A tyrosine set in a strand offers both a ring to pack against and a hydroxyl for hydrogen bonds, amid charged loops on the target, a HIRAN domain-containing protein from Gulosibacter macacae. The binder is a nanobody of 114 residues. Every structure and binding outcome here is computed, and none is measured.

Target sequence: MLADSRVTRRRKKLDDLQVVDLSGLDTIRQKVKGVSFYLSVNERKHAVANSFMLVRDPRNEYDSNAVGVYSPEGRQVGHVSASRAVILAPEFDRIGADAYRVSGAPPNTEGSVVPFIDLPTAPAIRAFAAAWIAGDASGVAD

Starting nanobody: QVQLVETGGGLVQPGGSLRLSCTASGFTFSGYIMTWYRQAPGKQRELVAVITSSGSYTNYTDSVRGRFTISRDNTKNMVYLQMNSLKPEDTAVYYCNVFGSNSWGQGTQVTVSS

Structure prediction before any mutation:
Amino acid sequence: MLADSRVTRRRKKLDDLQVVDLSGLDTIRQKVKGVSFYLSVNERKHAVANSFMLVRDPRNEYDSNAVGVYSPEGRQVGHVSASRAVILAPEFDRIGADAYRVSGAPPNTEGSVVPFIDLPTAPAIRAFAAAWIAGDASGVAD
Amino acid sequence: QVQLVETGGGLVQPGGSLRLSCTASGFTFSGYIMTWYRQAPGKQRELVAVITSSGSYTNYTDSVRGRFTISRDNTKNMVYLQMNSLKPEDTAVYYCNVFGSNSWGQGTQVTVSS
Repeated sequence: MLADSRVTRRRKKLDDLQVVDLSGLDTIRQKVKGVSFYLSVNERKHAVANSFMLVRDPRNEYDSNAVGVYSPEGRQVGHVSASRAVILAPEFDRIGADAYRVSGAPPNTEGSVVPFIDLPTAPAIRAFAAAWIAGDASGVAD
Repeated sequence: QVQLVETGGGLVQPGGSLRLSCTASGFTFSGYIMTWYRQAPGKQRELVAVITSSGSYTNYTDSVRGRFTISRDNTKNMVYLQMNSLKPEDTAVYYCNVFGSNSWGQGTQVTVSS
């Protein structure tokens, strides 16, 4: 039975951002896109983060599936590639969190001049979102 | 050194409006998620609104959703909170902040009272 999209789910109270950790899922490592728009050469040289927050960017003028990539300190460092964003955005919208934490690597890792992010595979994020929705529906029945 | 200056608070009757402003300096403002918090007397500081670096994603605590609007102007290093349909329970000191930061300004007092 497909989950009913009209089932009302309680949003968690916003005492802080709701961050859902995806770092335990099966992933494929990808380069962050558009980094030069967000970080100077000097900032890239000093970047050390090995985890990132993914934040939906649904009002992006160029891509309604856009997903921004942020450092743990809340600095935007780029975007998820368009090809991966088309897979992830619908599932993130089903989950409805403010941000999604993933692992990754800073610039100058494996010869890259931009950071890496470890993005869930399509099967992994689809299974996670389905389980998330099922858990929220059970929580509402309490 | 991060510096945040909140302005625009005041005394207003229920149902009124105020626009808060936050001027930021000491960091690359346009690259950061910005937030508004509020703290009522005797209560813990609570998140009110969040806005991403470009302004394309915003979110709000349930009690203000539909009444408050967060926005930003990256050319002026400003973040704003438009507060409409104000209620007495909105009475608090309002603070802007960089996401995850321990650097707080003085805040601006909002008092909603008949």

Numbering runs sequentially along each chain, without an antibody scheme. At the start, that tyrosine, target Y70, meets binder I33 in CDR1 and S53 in CDR2. All substitutions are in the binder, and each candidate is built from and compared with the best design so far.

## Candidate 1

After S56G, does predicted binding go down?

Prediction: No, it goes up instead. This CDR2 serine hydrogen-bonds and packs with target D57 and R59, which glycine only grazes. Lost contacts do not explain a gain, though glycine's flexibility may ease the loop's turn. S56G is carried forward.

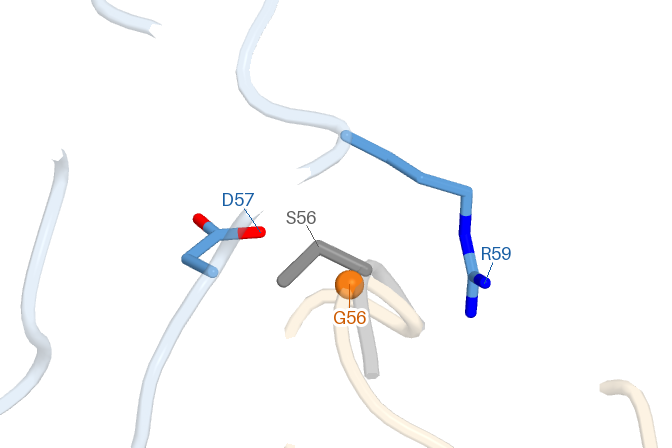
S56G, with the old side chain in gray, the new residue in orange, and target D57 and R59 in blue. Here and below, any dashes link polar atoms that lie close in one sampled model; only those that persist from model to model count as bonds in the text.

## Candidate 2

Is S53V+Y57H likely to harm binding?

Prediction: Yes, likely very harmful. In CDR2, S53 hydrogen-bonds to target Y70 and Q76, while Y57 rests against target V55 and bonds to D98. Both hydroxyls disappear, but the new complex cannot be modelled reliably, and neither substitution can be blamed alone.

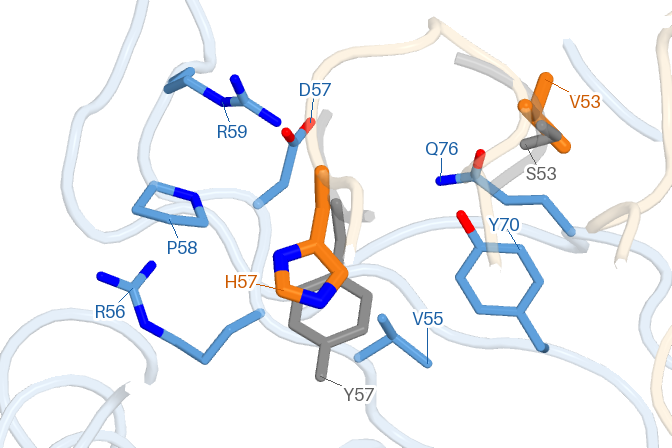
S53V+Y57H with target V55, Y70 and Q76.

## Candidate 3

Is the expected effect of G56Q on affinity positive, negative or null?

Prediction: Negative. Glycine lightly brushes target D57, P58 and R59, and glutamine yields no dependable placement. Its long side chain may fit this spot poorly.

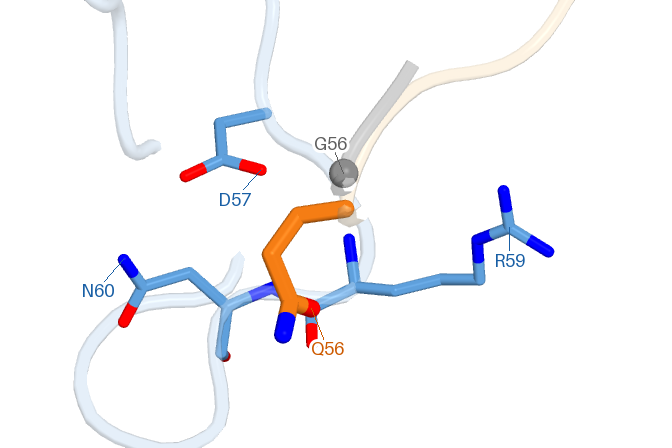
G56Q with target D57, R59 and N60.

## Candidate 4

Does G56E lower predicted binding?

Prediction: Yes, it falls sharply. Glycine's light contacts again give way to an uncertain arrangement. Glutamate resembles glutamine in size but is negative, so repulsion from target D57 may add to the cost.

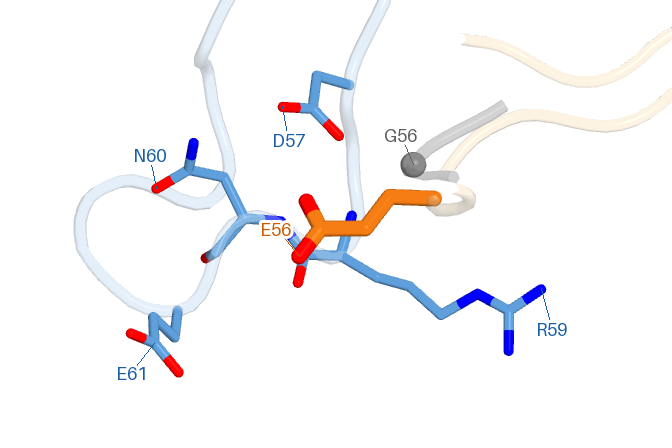
G56E with target D57, R59, N60 and E61.

## Candidate 5

Is G31Q+I33V expected to harm binding?

Prediction: Yes, likely harmful. CDR1 residues G31 and I33 form backbone-to-backbone hydrogen bonds with target Q76 and G74 respectively, and I33 leans on target Y70 and G74. Valine might shorten that reach, but with two substitutions and no trustworthy model, the cause stays open.

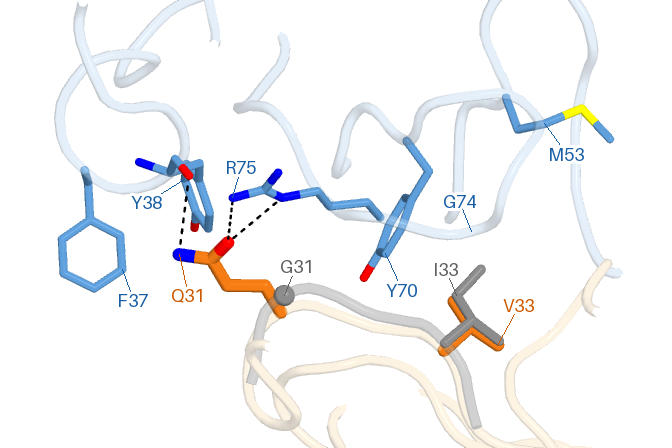
G31Q+I33V with target Y38, Y70, G74 and R75.

## Candidate 6

Is the computed effect of I33F on affinity positive, negative or null?

Prediction: Negative. Isoleucine lies against target Y70 and G74, where a rigid ring may fit less well. The new contacts are too uncertain to confirm this.

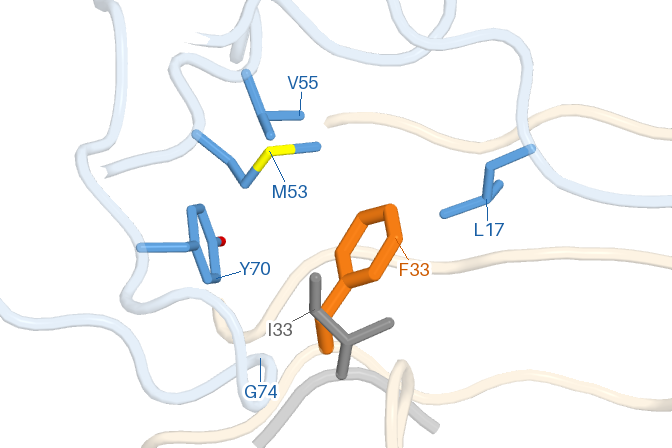
I33F with target L17, V55, Y70 and G74.

## Candidate 7

After G56N+G100S, does modelled binding go down?

Prediction: No, it rises greatly. Unlike glycine, N56 hydrogen-bonds to target D57 and nestles against D57 and R59, its short amide offering the carboxylate a donor. In CDR3, G100 has no lasting contact, whereas S100 skims target D15, and binder F99 gains packing with target E73 and G74. Both substitutions are carried forward, sharing the credit.

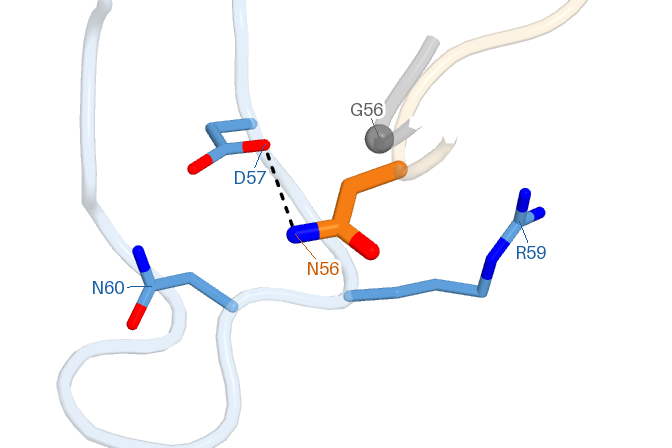
G56N with target D57, R59 and N60.

## Candidate 8

Is S100G likely to harm binding?

Prediction: Yes, likely harmful. This reversal isolates the serine and suggests that it contributes. Losing its faint touch on target D15 hardly explains why; serine may steady CDR3 better than glycine does.

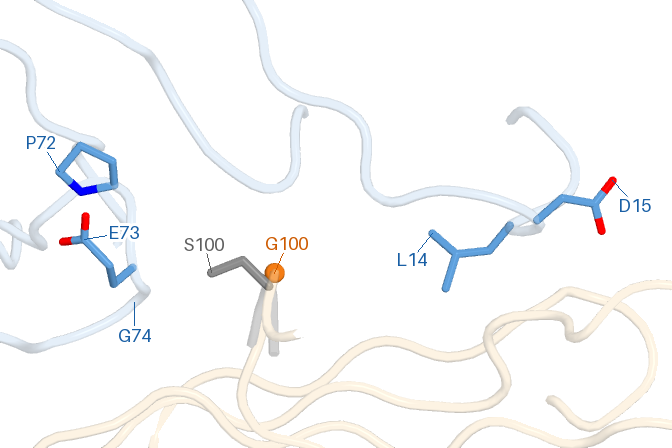
S100G with target D15, P72 and E73.

## Candidate 9

Is the expected effect of N56S+S100A on affinity positive, negative or null?

Prediction: Strongly negative. S56 keeps the bond to target D57 but stops packing against R59, and A100 grazes target P72 instead of D15. Binder S54 and G55 lose their bonds to target D57 and R59, and binder F99 leaves target E73. Although binder I33 gains packing with target G74, the pair seems to unsettle both CDR2 and CDR3.

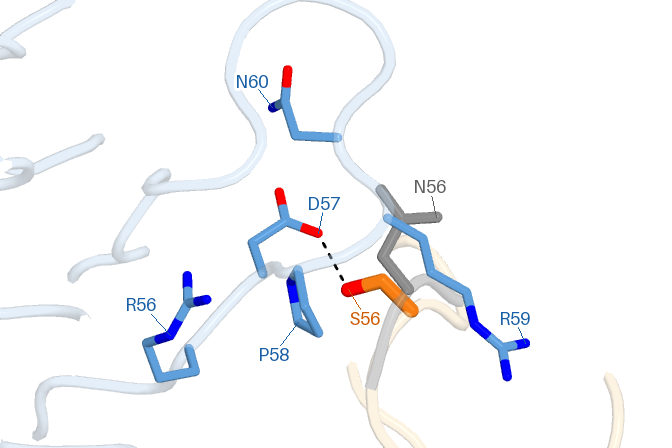
N56S with target D57, P58 and R59.

## Candidate 10

Does G31S+S100G reduce predicted binding?

Prediction: Yes, it goes down. S31 preserves the backbone bond to target Q76 and binder I33 gains packing with target G74, but position 100 loses touch with target D15. The decline resembles that of S100G alone, suggesting that G31S matters little.

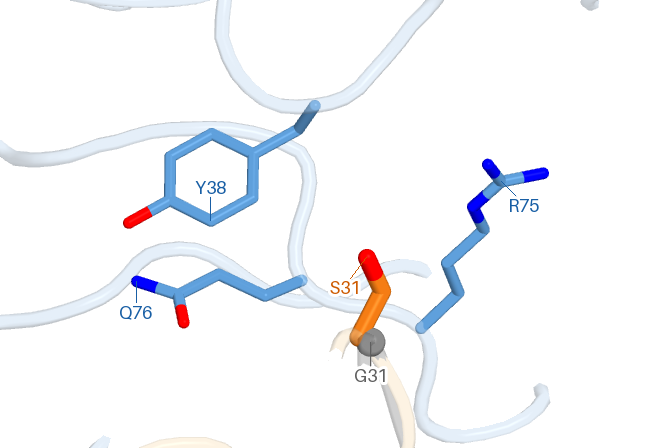
G31S with target Y38, R75 and Q76.

## Candidate 11

Is T52N expected to harm binding?

Prediction: No, likely beneficial. This CDR2 position trades packing against target Y70 for a hydrogen bond to target D57, joining binder S54 and N56 around it. A carboxylate can accept several hydrogen bonds, which plausibly explains the gain. T52N is carried forward.

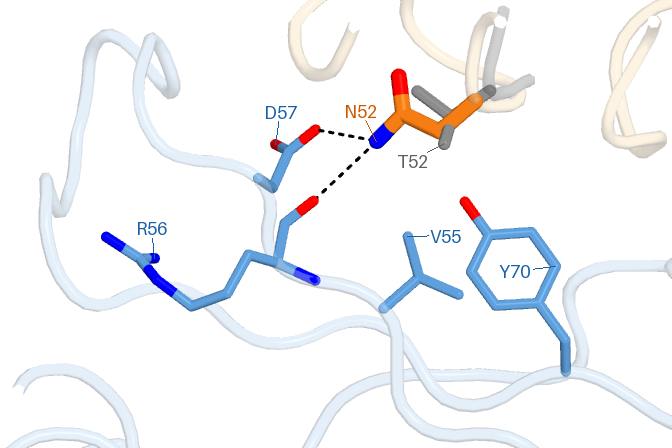
T52N with target V55, D57 and Y70.

## Candidate 12

Is the modelled effect of N56S on affinity positive, negative or null?

Prediction: Negative. Serine keeps the bond to target D57 and the packing with D57 and R59, even adding a backbone bond to R59. The contacts do not account for asparagine's advantage.

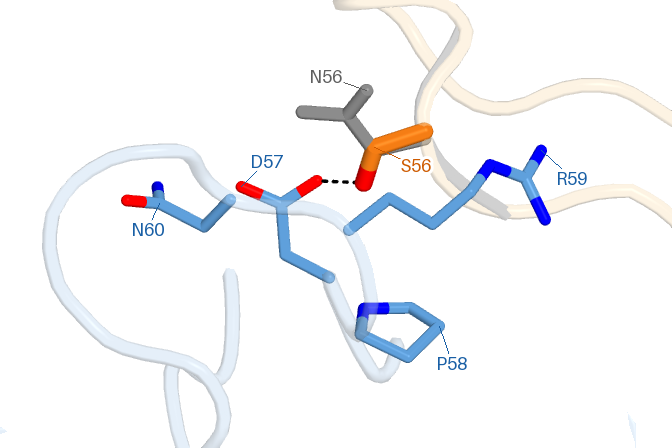
N56S with target D57, R59 and N60.

## Candidate 13

After Y57H, does predicted binding go down?

Prediction: Yes, steeply. Tyrosine spreads over target V55, R56, P58 and D98 and hydrogen-bonds to D98. Histidine covers only V55 and D98, bonding instead to the R56 backbone. Binder F99 also leaves target E73. The smaller ring's losses apparently outweigh new contacts from binder N52 and N59 to target Y70 and D98.

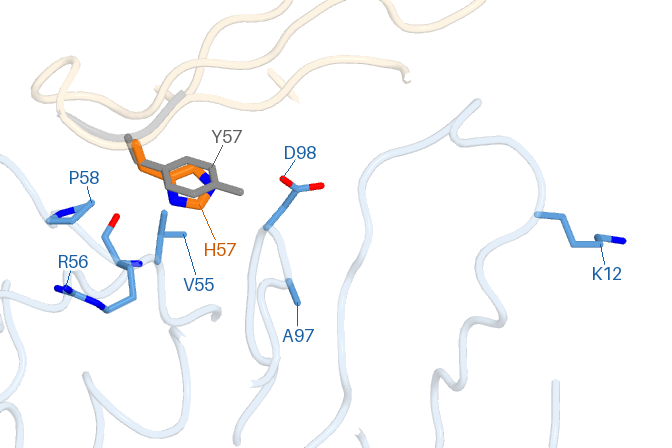
Y57H with target V55, R56, P58 and D98.

## Candidate 14

Is N52L+Y57P likely to harm binding?

Prediction: No, likely neutral. L52 replaces the bond to target D57 with packing against V55 and D57. P57 gives up tyrosine's contacts but forms a backbone bond to target R59 as binder G55 loses its own, and binder T28 reaches target R75. Leucine covering target V55 may help offset the missing ring. The pair is not kept.

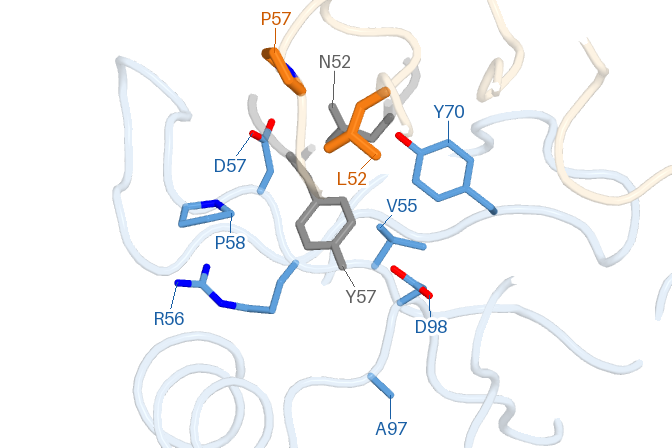
N52L+Y57P with target V55, D57, P58 and D98.

## Candidate 15

Is the expected effect of G31Y on affinity positive, negative or null?

Prediction: Essentially null. Tyrosine retains the backbone bond to target Q76, adds a bond to the target F37 backbone and lies against target Y38 and R75. These extra contacts bring no evident benefit, and glycine stays.

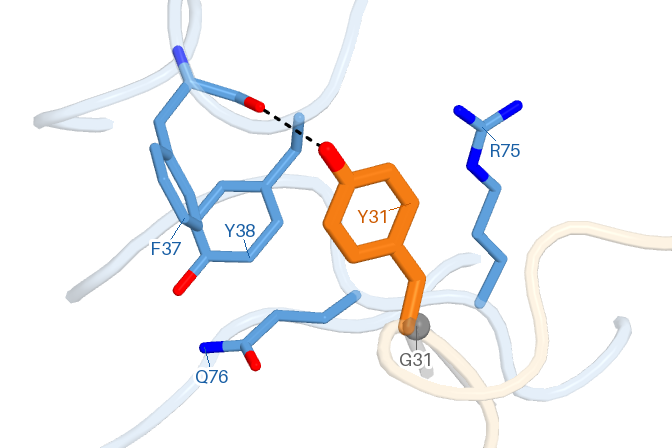
G31Y with target F37, Y38, R75 and Q76.

## Candidate 16

Does S54R weaken modelled binding?

Prediction: Yes, greatly. This CDR2 serine hydrogen-bonds to target D57. Arginine could in principle pair with that acid, but no reliable complex emerges, perhaps because it is too bulky here.

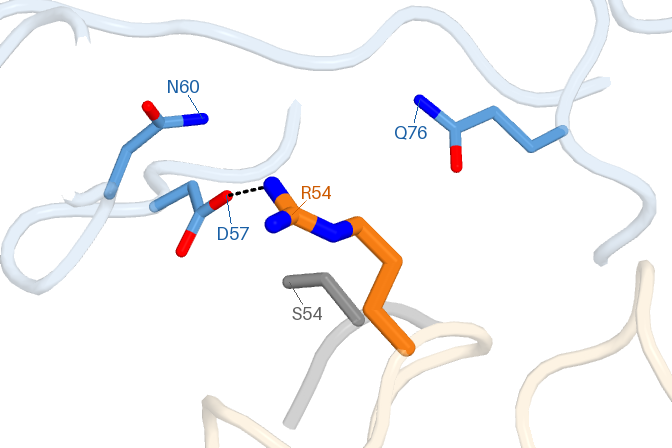
S54R with target D57, N60 and Q76.

## Candidate 17

Is N59Q expected to harm binding?

Prediction: Yes, likely very harmful. The CDR2 asparagine hydrogen-bonds to target D98, whereas glutamine merely rests against it, and binder F99 loses target E73. One extra methylene probably misplaces the amide.

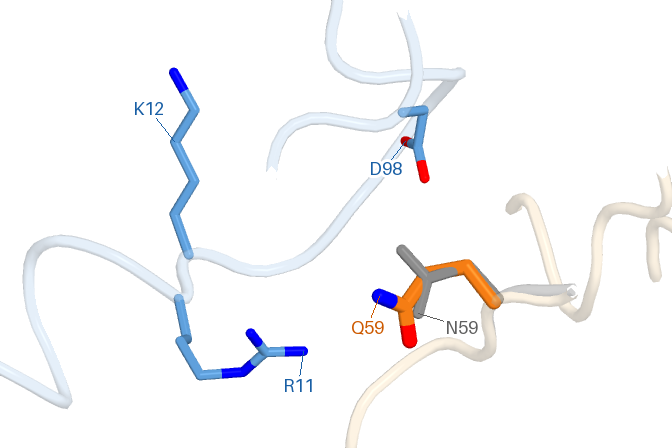
N59Q with target R11, K12 and D98.

## Candidate 18

With binder N52, N56 and S100 in place, is the computed effect of I33F on affinity positive, negative or null?

Prediction: Strongly negative. Phenylalanine keeps isoleucine's contact with target Y70 and backbone bond to G74, and also reaches target L17 and V55. Added contacts do not explain the loss, but crowding would fit both tests of this substitution.

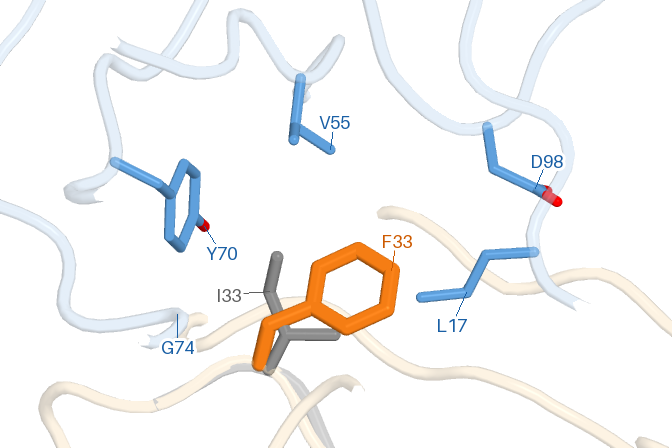
I33F with target L17, V55, Y70 and G74.

## The resulting design

Candidate 11 is the best overall. It carries T52N+S56N+G100S relative to the start and is predicted to bind far better, with a confidently modelled interface.

Final nanobody: QVQLVETGGGLVQPGGSLRLSCTASGFTFSGYIMTWYRQAPGKQRELVAVINSSGNYTNYTDSVRGRFTISRDNTKNMVYLQMNSLKPEDTAVYYCNVFSSNSWGQGTQVTVSS

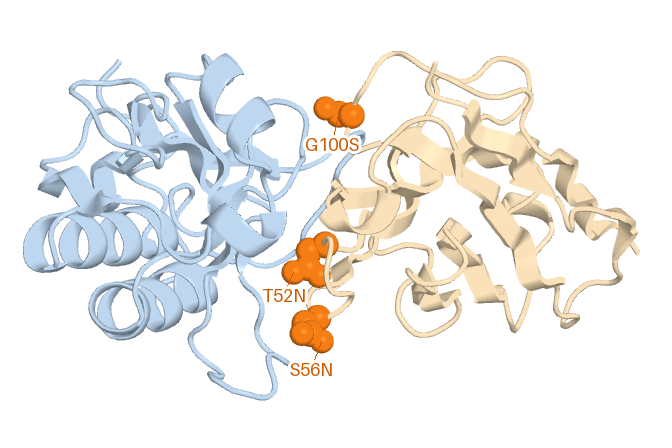
The final complex, with the target pale blue, the binder pale orange and the side chains of T52N+S56N+G100S as orange spheres.

## What this target wants

The predictions favor short, neutral hydrogen-bond donors in CDR2: binder N52, S54 and N56 around target D57, S53 at target Y70 and Q76, and N59 at target D98. Binder Y57 covers the patch around target V55 and bonds to D98, though proline there paired with leucine at 52 does about as well.

They also favor isoleucine at binder position 33, against target Y70, and serine at 100, beside the F99 ring that covers target L17, M53, E73 and G74. Binder position 31 bonds through its backbone and tolerates tyrosine. The contacts of binder Y32, Y37, L47, V50 and F99 are present in the final model, but those positions are untested.

The predictions argue against long or acidic side chains at binder position 56, arginine at 54, histidine at 57, glutamine at 59, phenylalanine at 33 and glycine at 100. On this surface, predicted binding seems to depend more on side chains of suitable length than on added contacts.